Student: The target is a DUF1905 domain-containing protein from unclassified Modestobacter.

Target sequence: MTTTSQPVDAAFSCVIAKDGAFPTYLELPGSAEVLGTRRAVRVAGTLDGHPFAATLMPSGRGPHWLPLKKALCAQIGKSEAGAPVQVHLAERAG

Starting nanobody sequence: DVQLVESGGGLVQPGGSLRLSCAASESIVRSDPMAWYRQGPGEQRELVAVIFINGATMYADSVKGRFTISRDNAKNMVYLLMSNLRPEDTAVYYCNRRNGGPWGQGTQVTVSS

The two are predicted to dock like this:
């Protein structure tokens, strides 16, 4: 089992999901197929060109979730439900 | 048909604790992310906590550090341990699959001095 980063070049067009005081998140359409797993995956890349790193959360039969922390929402200038976010994954662990 | 039965609510003083339980149909707790939601007076239902299939959890900022979601796949049960309760936590609490399904009747939690 490897813990080293692996390059990835995957892009996703997402929209912000918001549910009250719950942290905002993105669903990454097709992420299980692109990443070859439905398990949690640590990734790094950009959101609207801004660098980030996070763990993609498994949603069972659906796409992975990417949690959006408040600081990252501030960096991309978006926090509203339905706002578009372009995700590019550059690296993954595992 | 999926059925969800919430229990464990009640009246508590600020700073108190409660453990909510959710009995769900046998086939859903192990196969879907499960969540607790709440709906306060005059408010929309909001997501409070999620437990993912791999056991990872996420929480609303307002409850993080005070609430713990857990599950027992063998018993098809989901739990919410609530501690250091505040009047703002007063709501009807519901469990459900994160990916949809019918709602149960919920369980009332009232935090009042």
């Amino acid at each position: 089992m490897t813990t080293t980063s692996q390059p990835v070049d995957a892009a996703f067009s997402c929209v912000i999901a918001k549910d009250g005081a719950f942290p905002t998140y993105l669903e990454l359409p097709g992420s299980a197929e692109v990443l070859g797993t439905r398990r949690a995956v640590r990734v790094a890349g950009t959101l609207d060109g801004h660098p980030f790193a996070a763990t993609l959360m498994p949603s069972g039969r659906g796409p992975h979730w990417l949690p959006l922390k408040k600081a990252l929402c501030a960096q991309i200038g978006k926090s509203e439900a339905g706002a578009p976010v372009q995700v590019h994954l550059a690296e993954r662990a595992g | 048909d999926v059925q969800l039965v919430e229990s464990g609510g009640g009246l508590v003083q600020p700073g108190g604790s409660l453990r909510l339980s959710c009995a769900a149909s046998e086939s859903i707790v192990r196969s879907d992310p499960m969540a607790w939601y709440r709906q306060g007076p005059g408010e929309q239902r909001e997501l409070v906590a999620v437990i993912f299939i791999n056991g990872a959890t996420m929480y609303a900022d307002s409850v993080k550090g005070r609430f713990t979601i857990s599950r027992d796949n063998a018993k098809n049960m989901v739990y919410l341990l609530m501690s250091n309760l505040r009047p703002e936590d007063t709501a009807v609490y519901y469990c459900n699959r994160r990916n949809g399904g019918p709602w149960g009747q919920g369980t009332q939690v009232t935090v009042s001095s």

Tutor: Every structure and outcome here is a computed prediction, untested by experiment.

Student: The first step is Asn54→Trp, in the binder's CDR2 loop. What happens?

Tutor: It comes out behind the starting design in the prediction. A small polar amide becomes a bulky aromatic ring, but neither design has a reliable placement on the target, so contacts cannot explain the result. Asn54 stays.

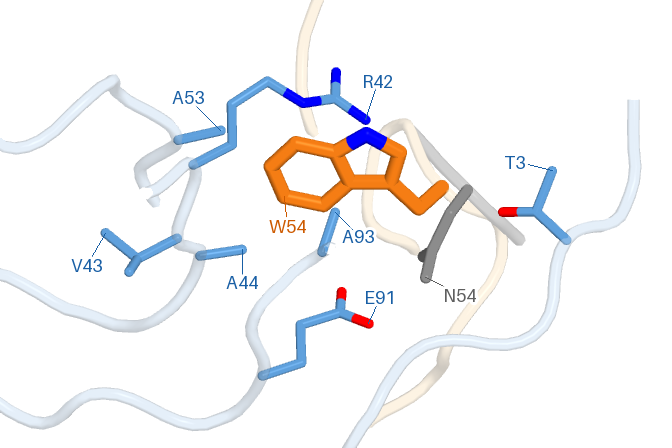
Asn54→Trp, with the old binder laid onto the new pose, shows the old side chain in gray, the new in orange, and target residues including Arg42, Val43 and Glu91 in blue. The close-ups each come from a single predicted structure, whose polar contacts are dashed; the description keeps to bonds found in a majority of the models.

Student: What about Phe52→Leu, in the same loop?

Tutor: That is predicted to weaken binding. Leucine remains hydrophobic but lacks the flat ring. The binder's position is still too uncertain to say what that ring does, and Phe52 is kept.

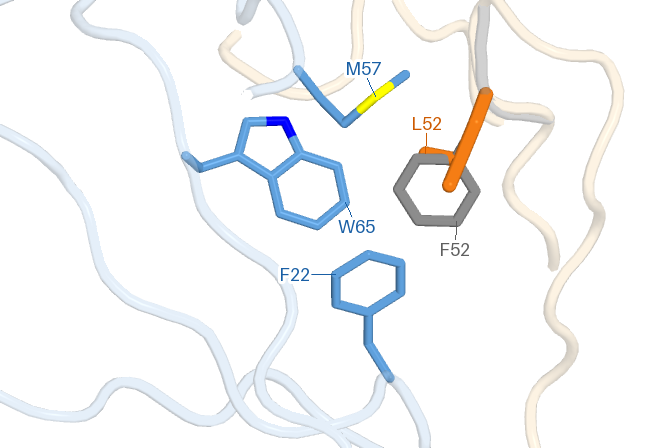
Phe52→Leu is shown near target Phe22, Met57 and Trp65, with the old binder laid onto the new pose.

Student: And Tyr59→Ser, further along CDR2?

Tutor: The modelled interaction gets stronger, and this becomes the current lead. The binder now settles into a defined position, where its Ser59 only grazes target Phe22 and Pro23. Since serine adds so little contact, the benefit may come from removing a rigid aromatic ring that fits poorly beside this target loop.

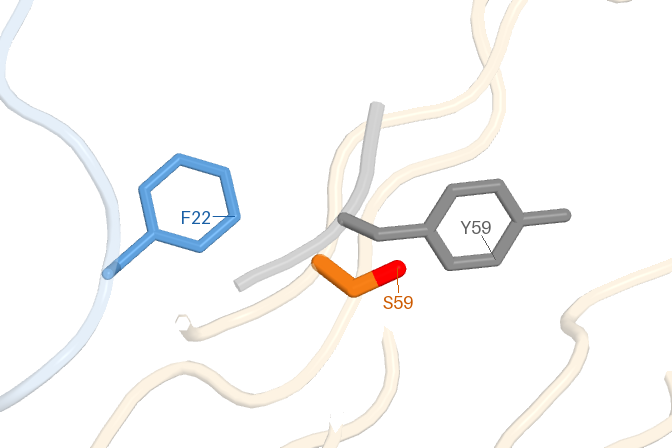
Tyr59→Ser is shown beside target Phe22.

Student: With that serine in place, what does Pro33→Ser do in CDR1?

Tutor: It falls far behind in the prediction. Binder Pro33 rests against target Ser59, whereas the variant has no dependable placement at all. Perhaps serine gives up proline's rigidity and nonpolar surface without supplying anything in return. The replacement is dropped.

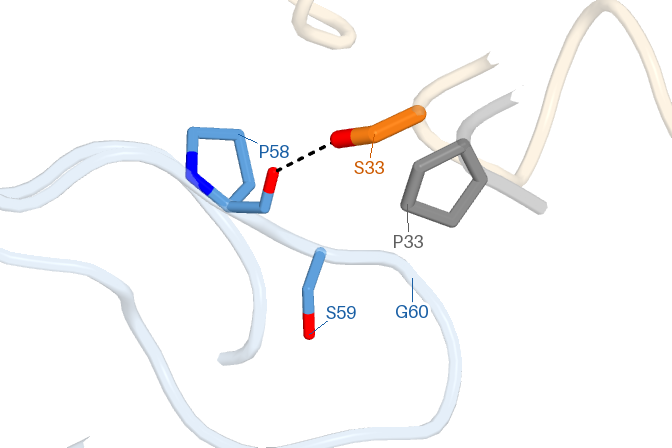
Pro33→Ser is shown with target Pro58, Ser59 and Gly60.

Student: What does Pro33→Met do?

Tutor: It is predicted to strengthen binding greatly, and it joins the current lead. Met33 still lies against target Ser59, now forms a backbone-to-backbone hydrogen bond with it, and also reaches target Trp65. Unlike proline, methionine has a backbone NH to donate, and its long nonpolar side chain suits an aromatic surface. Both features may help.

Elsewhere, binder Asp32 comes against target Arg61, and binder Ile53 gains a backbone hydrogen bond with target Pro58, although binder Leu47 loses its backbone hydrogen bond to target Asp19.

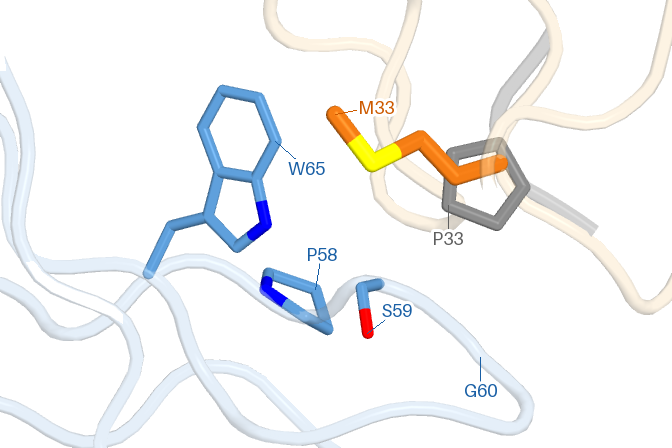
Pro33→Met is shown with target Pro58, Ser59, Gly60 and Trp65.

Student: The next step pairs Ile53→Thr with Gly55→Asp in CDR2. How does it fare?

Tutor: The pair comes out ahead in the prediction, and both replacements are carried forward. Thr53 keeps the backbone bond with target Pro58 but gives up isoleucine's packing against target Pro58 and Gly60. Binder position 55 has no consistent target contact before or after. The loop becomes more polar, yet the contacts do not explain the gain, and neither replacement can be credited alone.

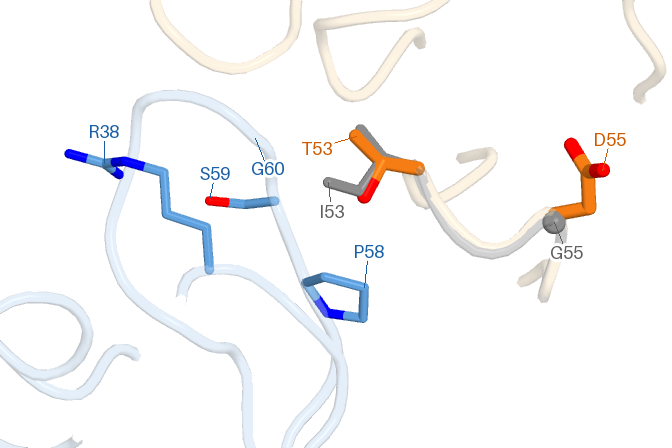
Ile53→Thr and Gly55→Asp are shown with target Arg38, Pro58, Ser59 and Gly60.

Student: What about Asn54→Glu, between those two?

Tutor: By the model, that design is less likely to bind. Asn54 leans on target Pro58. Glutamate keeps that contact and extends to target Arg39 and Ala40, making a salt bridge with the first and a hydrogen bond to the backbone of the second. However, binder Thr53 loses its backbone bond with target Pro58. Reaching the new partners may pull the loop out of line. Asn54 remains.

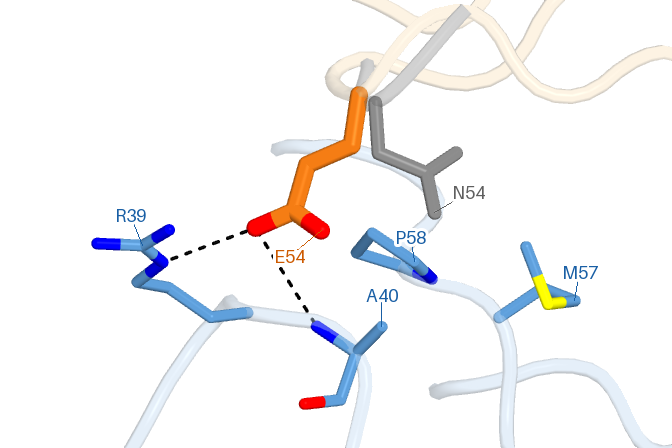
Asn54→Glu is shown with target Arg39, Ala40, Met57 and Pro58.

Student: How does the binder's Ser59→Arg compare with the current lead?

Tutor: They come out about level in the prediction, so serine stays. Although long and positively charged, arginine only brushes target Phe22 and Pro23, as serine does. Binder Arg97 also ends up near the like charge of target Arg61, with no evident net cost.

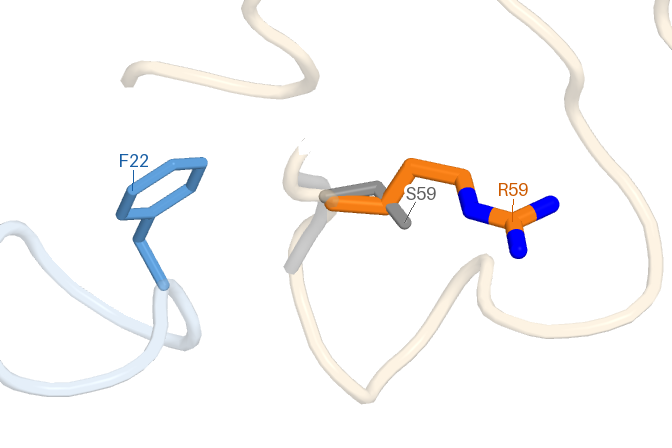
The binder's Ser59→Arg is shown beside target Phe22.

Student: And Thr53→Ser?

Tutor: The modelled interaction gets much weaker. The backbone bond with target Pro58 is lost, leaving only a faint touch, and binder Arg97 again approaches target Arg61. Serine keeps threonine's hydroxyl but lacks its methyl group, which suggests that branching next to the backbone helps shape this loop. Thr53 is retained.

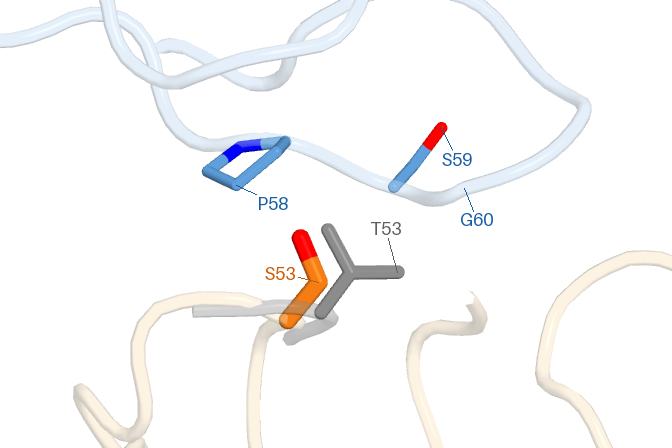
Thr53→Ser is shown with target Pro58, Ser59 and Gly60.

Student: Back in CDR1, what comes of Met33→Thr?

Tutor: It is predicted to weaken binding sharply, so Met33 stays. Threonine still touches target Ser59 and hydrogen-bonds to the backbone of target Pro58 and Gly60, but the backbone bond with Ser59 and the contact with Trp65 disappear. Binder Asp32 stops packing against target Arg61, which binder Arg97 approaches, and binder Thr53 and Asn54 lose their hold on target Pro58. A short polar residue here seems to unsettle both loops.

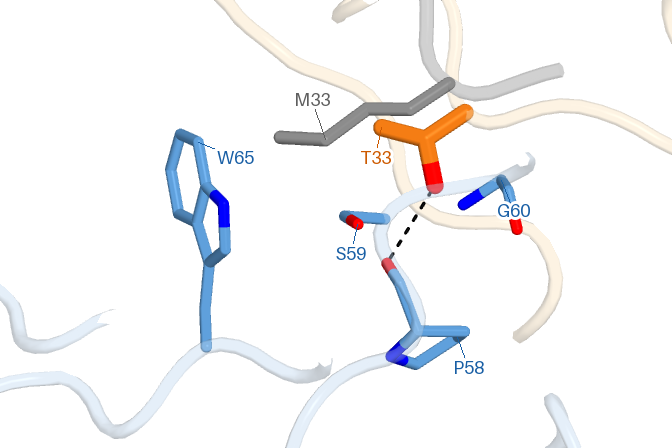
Met33→Thr is shown with target Pro58, Ser59, Gly60 and Trp65.

Student: What about Ser59→Val in the binder?

Tutor: Predicted binding is essentially unchanged, and the current lead stands. Valine is branched and nonpolar, but it too merely skims target Phe22 and Pro23, so it probably buries little extra surface.

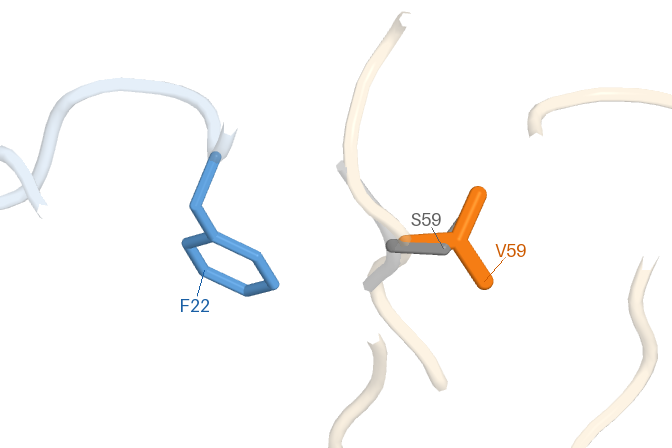
The binder's Ser59→Val is shown beside target Phe22.

Student: And Ala56→Thr, also in CDR2?

Tutor: It is about as likely to bind as the current lead, by the model. Alanine hardly reaches target Met57, while the larger threonine sits against it, and binder Arg97 moves near target Arg61. The added contact brings no net advantage, so Ala56 stays.

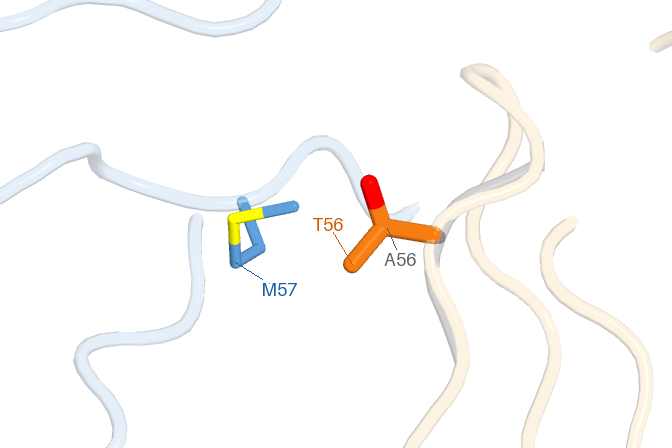
Ala56→Thr is shown beside target Met57.

Student: What does Asp32→Tyr do in CDR1?

Tutor: The modelled interaction holds steady. Asp32 both packs against target Arg61 and forms a salt bridge with it, whereas tyrosine keeps only the packing. An aromatic ring can lie favorably against arginine, which may make up for the lost charge pair. Asp32 is kept.

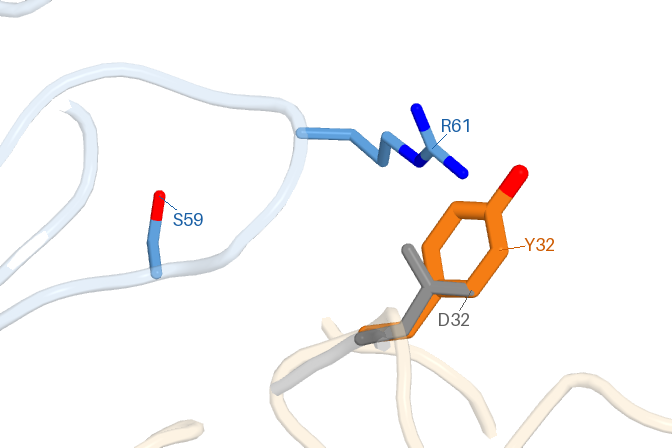
Asp32→Tyr is shown with target Ser59 and Arg61.

Student: How does Thr53→Glu turn out?

Tutor: It lands far behind in the prediction and is discarded. Glutamate keeps the backbone bond with target Pro58 and even adds packing there, but binder Met33 loses its backbone bond with target Ser59, and binder Arg97 nears target Arg61. Like serine, glutamate has no branch next to the backbone. Both results fit the idea that threonine helps position the binder so that the two backbone bonds form together.

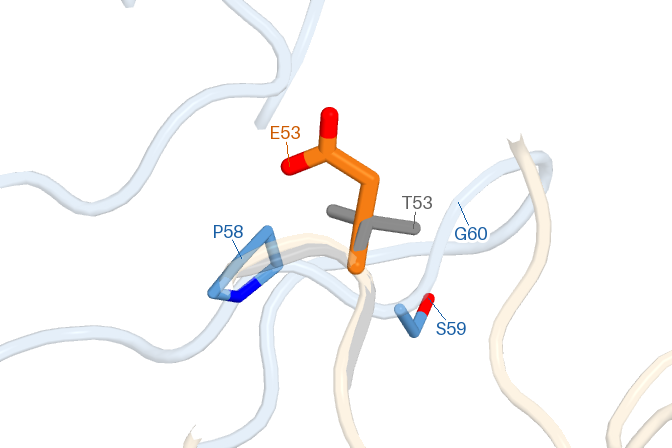
Thr53→Glu is shown with target Pro58, Ser59 and Gly60.

Student: This step combines Phe52→Tyr and Ser59→Ala in the binder. What is the result?

Tutor: The design is much less likely to bind, by the model, and neither replacement is kept. Tyr52 covers target Met57, Pro58 and Trp65 as phenylalanine does, and Ala59 stays at the fringe of target Phe22 and Pro23. However, binder Met58 loses contact with target Trp65, and binder Arg97 sits near target Arg61. Given the tolerance of binder position 59, an added hydroxyl in a nonpolar patch is a plausible cause, but this step does not separate the two replacements.

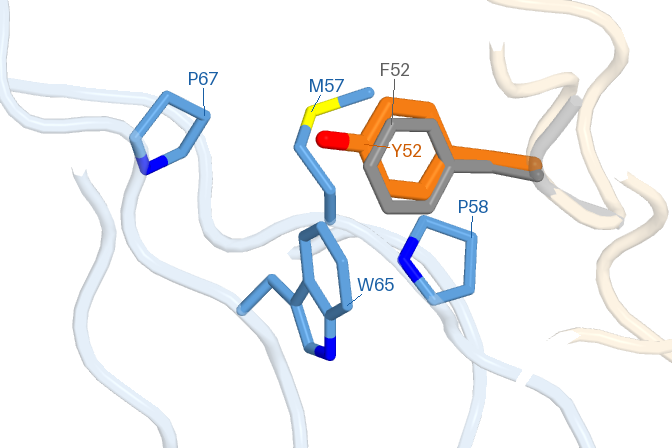
Phe52→Tyr is shown with target Met57, Pro58, Trp65 and Pro67.

Student: What about Met33→Asn?

Tutor: The modelled interaction gets weaker, so methionine remains. Asparagine hydrogen-bonds to the backbone of target Pro58, but gives up the backbone bond with target Ser59 and the packing against Ser59 and Trp65. Binder Thr53 also loses its bond with target Pro58. As with threonine, a new polar contact seems a poor substitute for methionine's nonpolar reach. Binder Arg97 is again close to target Arg61, but that also occurs in neutral steps, so it cannot by itself explain the losses.

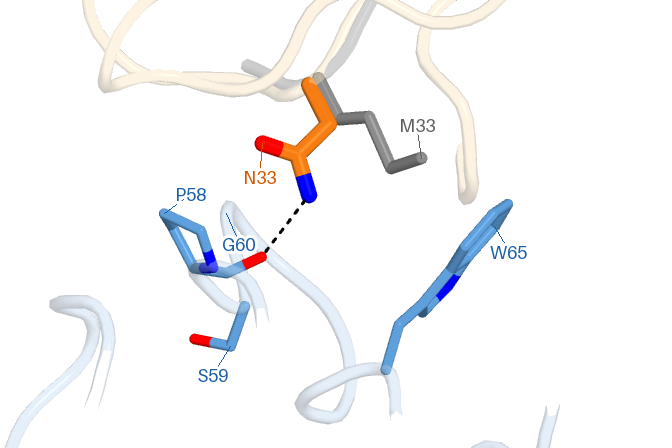
Met33→Asn is shown with target Pro58, Ser59, Gly60 and Trp65.

Student: And Ser31→Ile in CDR1 together with Asn54→Asp in CDR2?

Tutor: Together they are predicted to weaken binding greatly, and both are dropped. In the current lead, Ser31 lightly touches target Gly60 and Arg61, while Asn54 rests on target Pro58. The variant cannot be placed with confidence, so the trouble could be the nonpolar bulk at 31, the negative charge at 54, or both.

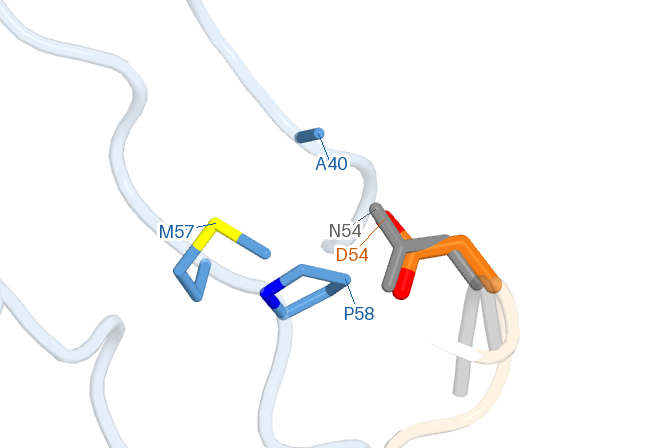
Asn54→Asp is shown near target Ala40, Met57 and Pro58, with the variant laid onto the earlier design's pose.

Student: What happens with the binder's Ser59→Met?

Tutor: It roughly ties with the current lead in the prediction, so serine stays. Even this flexible nonpolar side chain makes only glancing contact with target Phe22 and Pro23. With serine, arginine, valine and methionine all faring alike, the earlier gain here probably reflects the removal of tyrosine.

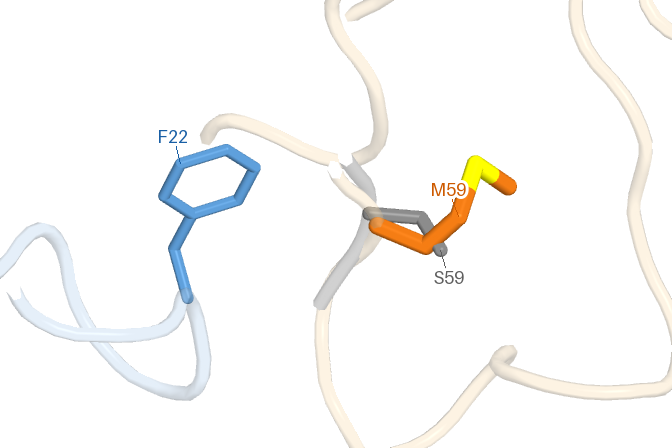
The binder's Ser59→Met is shown beside target Phe22.

Student: Which design is best overall?

Tutor: The one carrying Pro33→Met, Ile53→Thr, Gly55→Asp and Tyr59→Ser. It comes out far ahead of the start in the prediction, with moderate confidence in its modelled interface.

Final sequence: DVQLVESGGGLVQPGGSLRLSCAASESIVRSDMMAWYRQGPGEQRELVAVIFTNDATMSADSVKGRFTISRDNAKNMVYLLMSNLRPEDTAVYYCNRRNGGPWGQGTQVTVSS

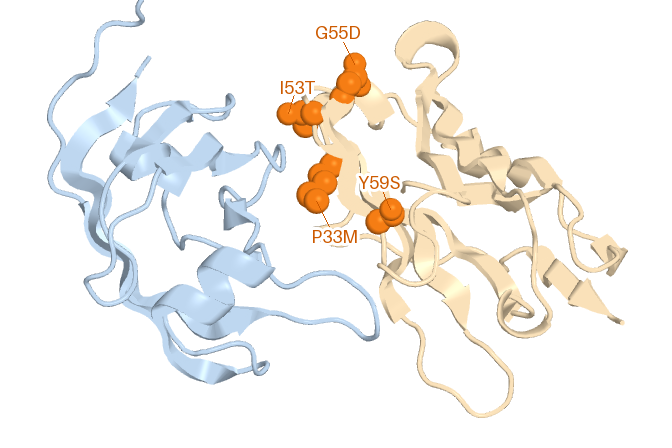
The whole final complex is shown with the target in pale blue, the binder in pale orange, and the side chains that differ from the start as orange spheres.

Student: So what does this target want from a binder?

Tutor: The predictions favor two backbone hydrogen bonds to one target loop, from binder Met33 to target Ser59 and from binder Thr53 to target Pro58. These go with a long nonpolar side chain at 33 that reaches target Trp65, and a compact, branched one at 53.

They also favor nonpolar cover over target Phe22, Pro23, Met57, Pro58, Trp65 and Pro67, supplied by binder Leu47, Val50, Phe52, Met58 and Ala60. Around this patch, neutral asparagine is preferred at binder position 54, and either aspartate or tyrosine at 32 suits target Arg61. Binder Asp61, Arg98 and Asn99 add hydrogen bonds to target Ala21, Tyr25 and Ser59, respectively, though no step tests them.

In the binder, the predictions argue against proline or short polar residues at 33, serine or glutamate at 53, tryptophan or glutamate at 54, tyrosine at the otherwise tolerant 59 and, less certainly, replacing Phe52. They also disfavor new contacts, even a salt bridge, that come at the cost of either backbone bond.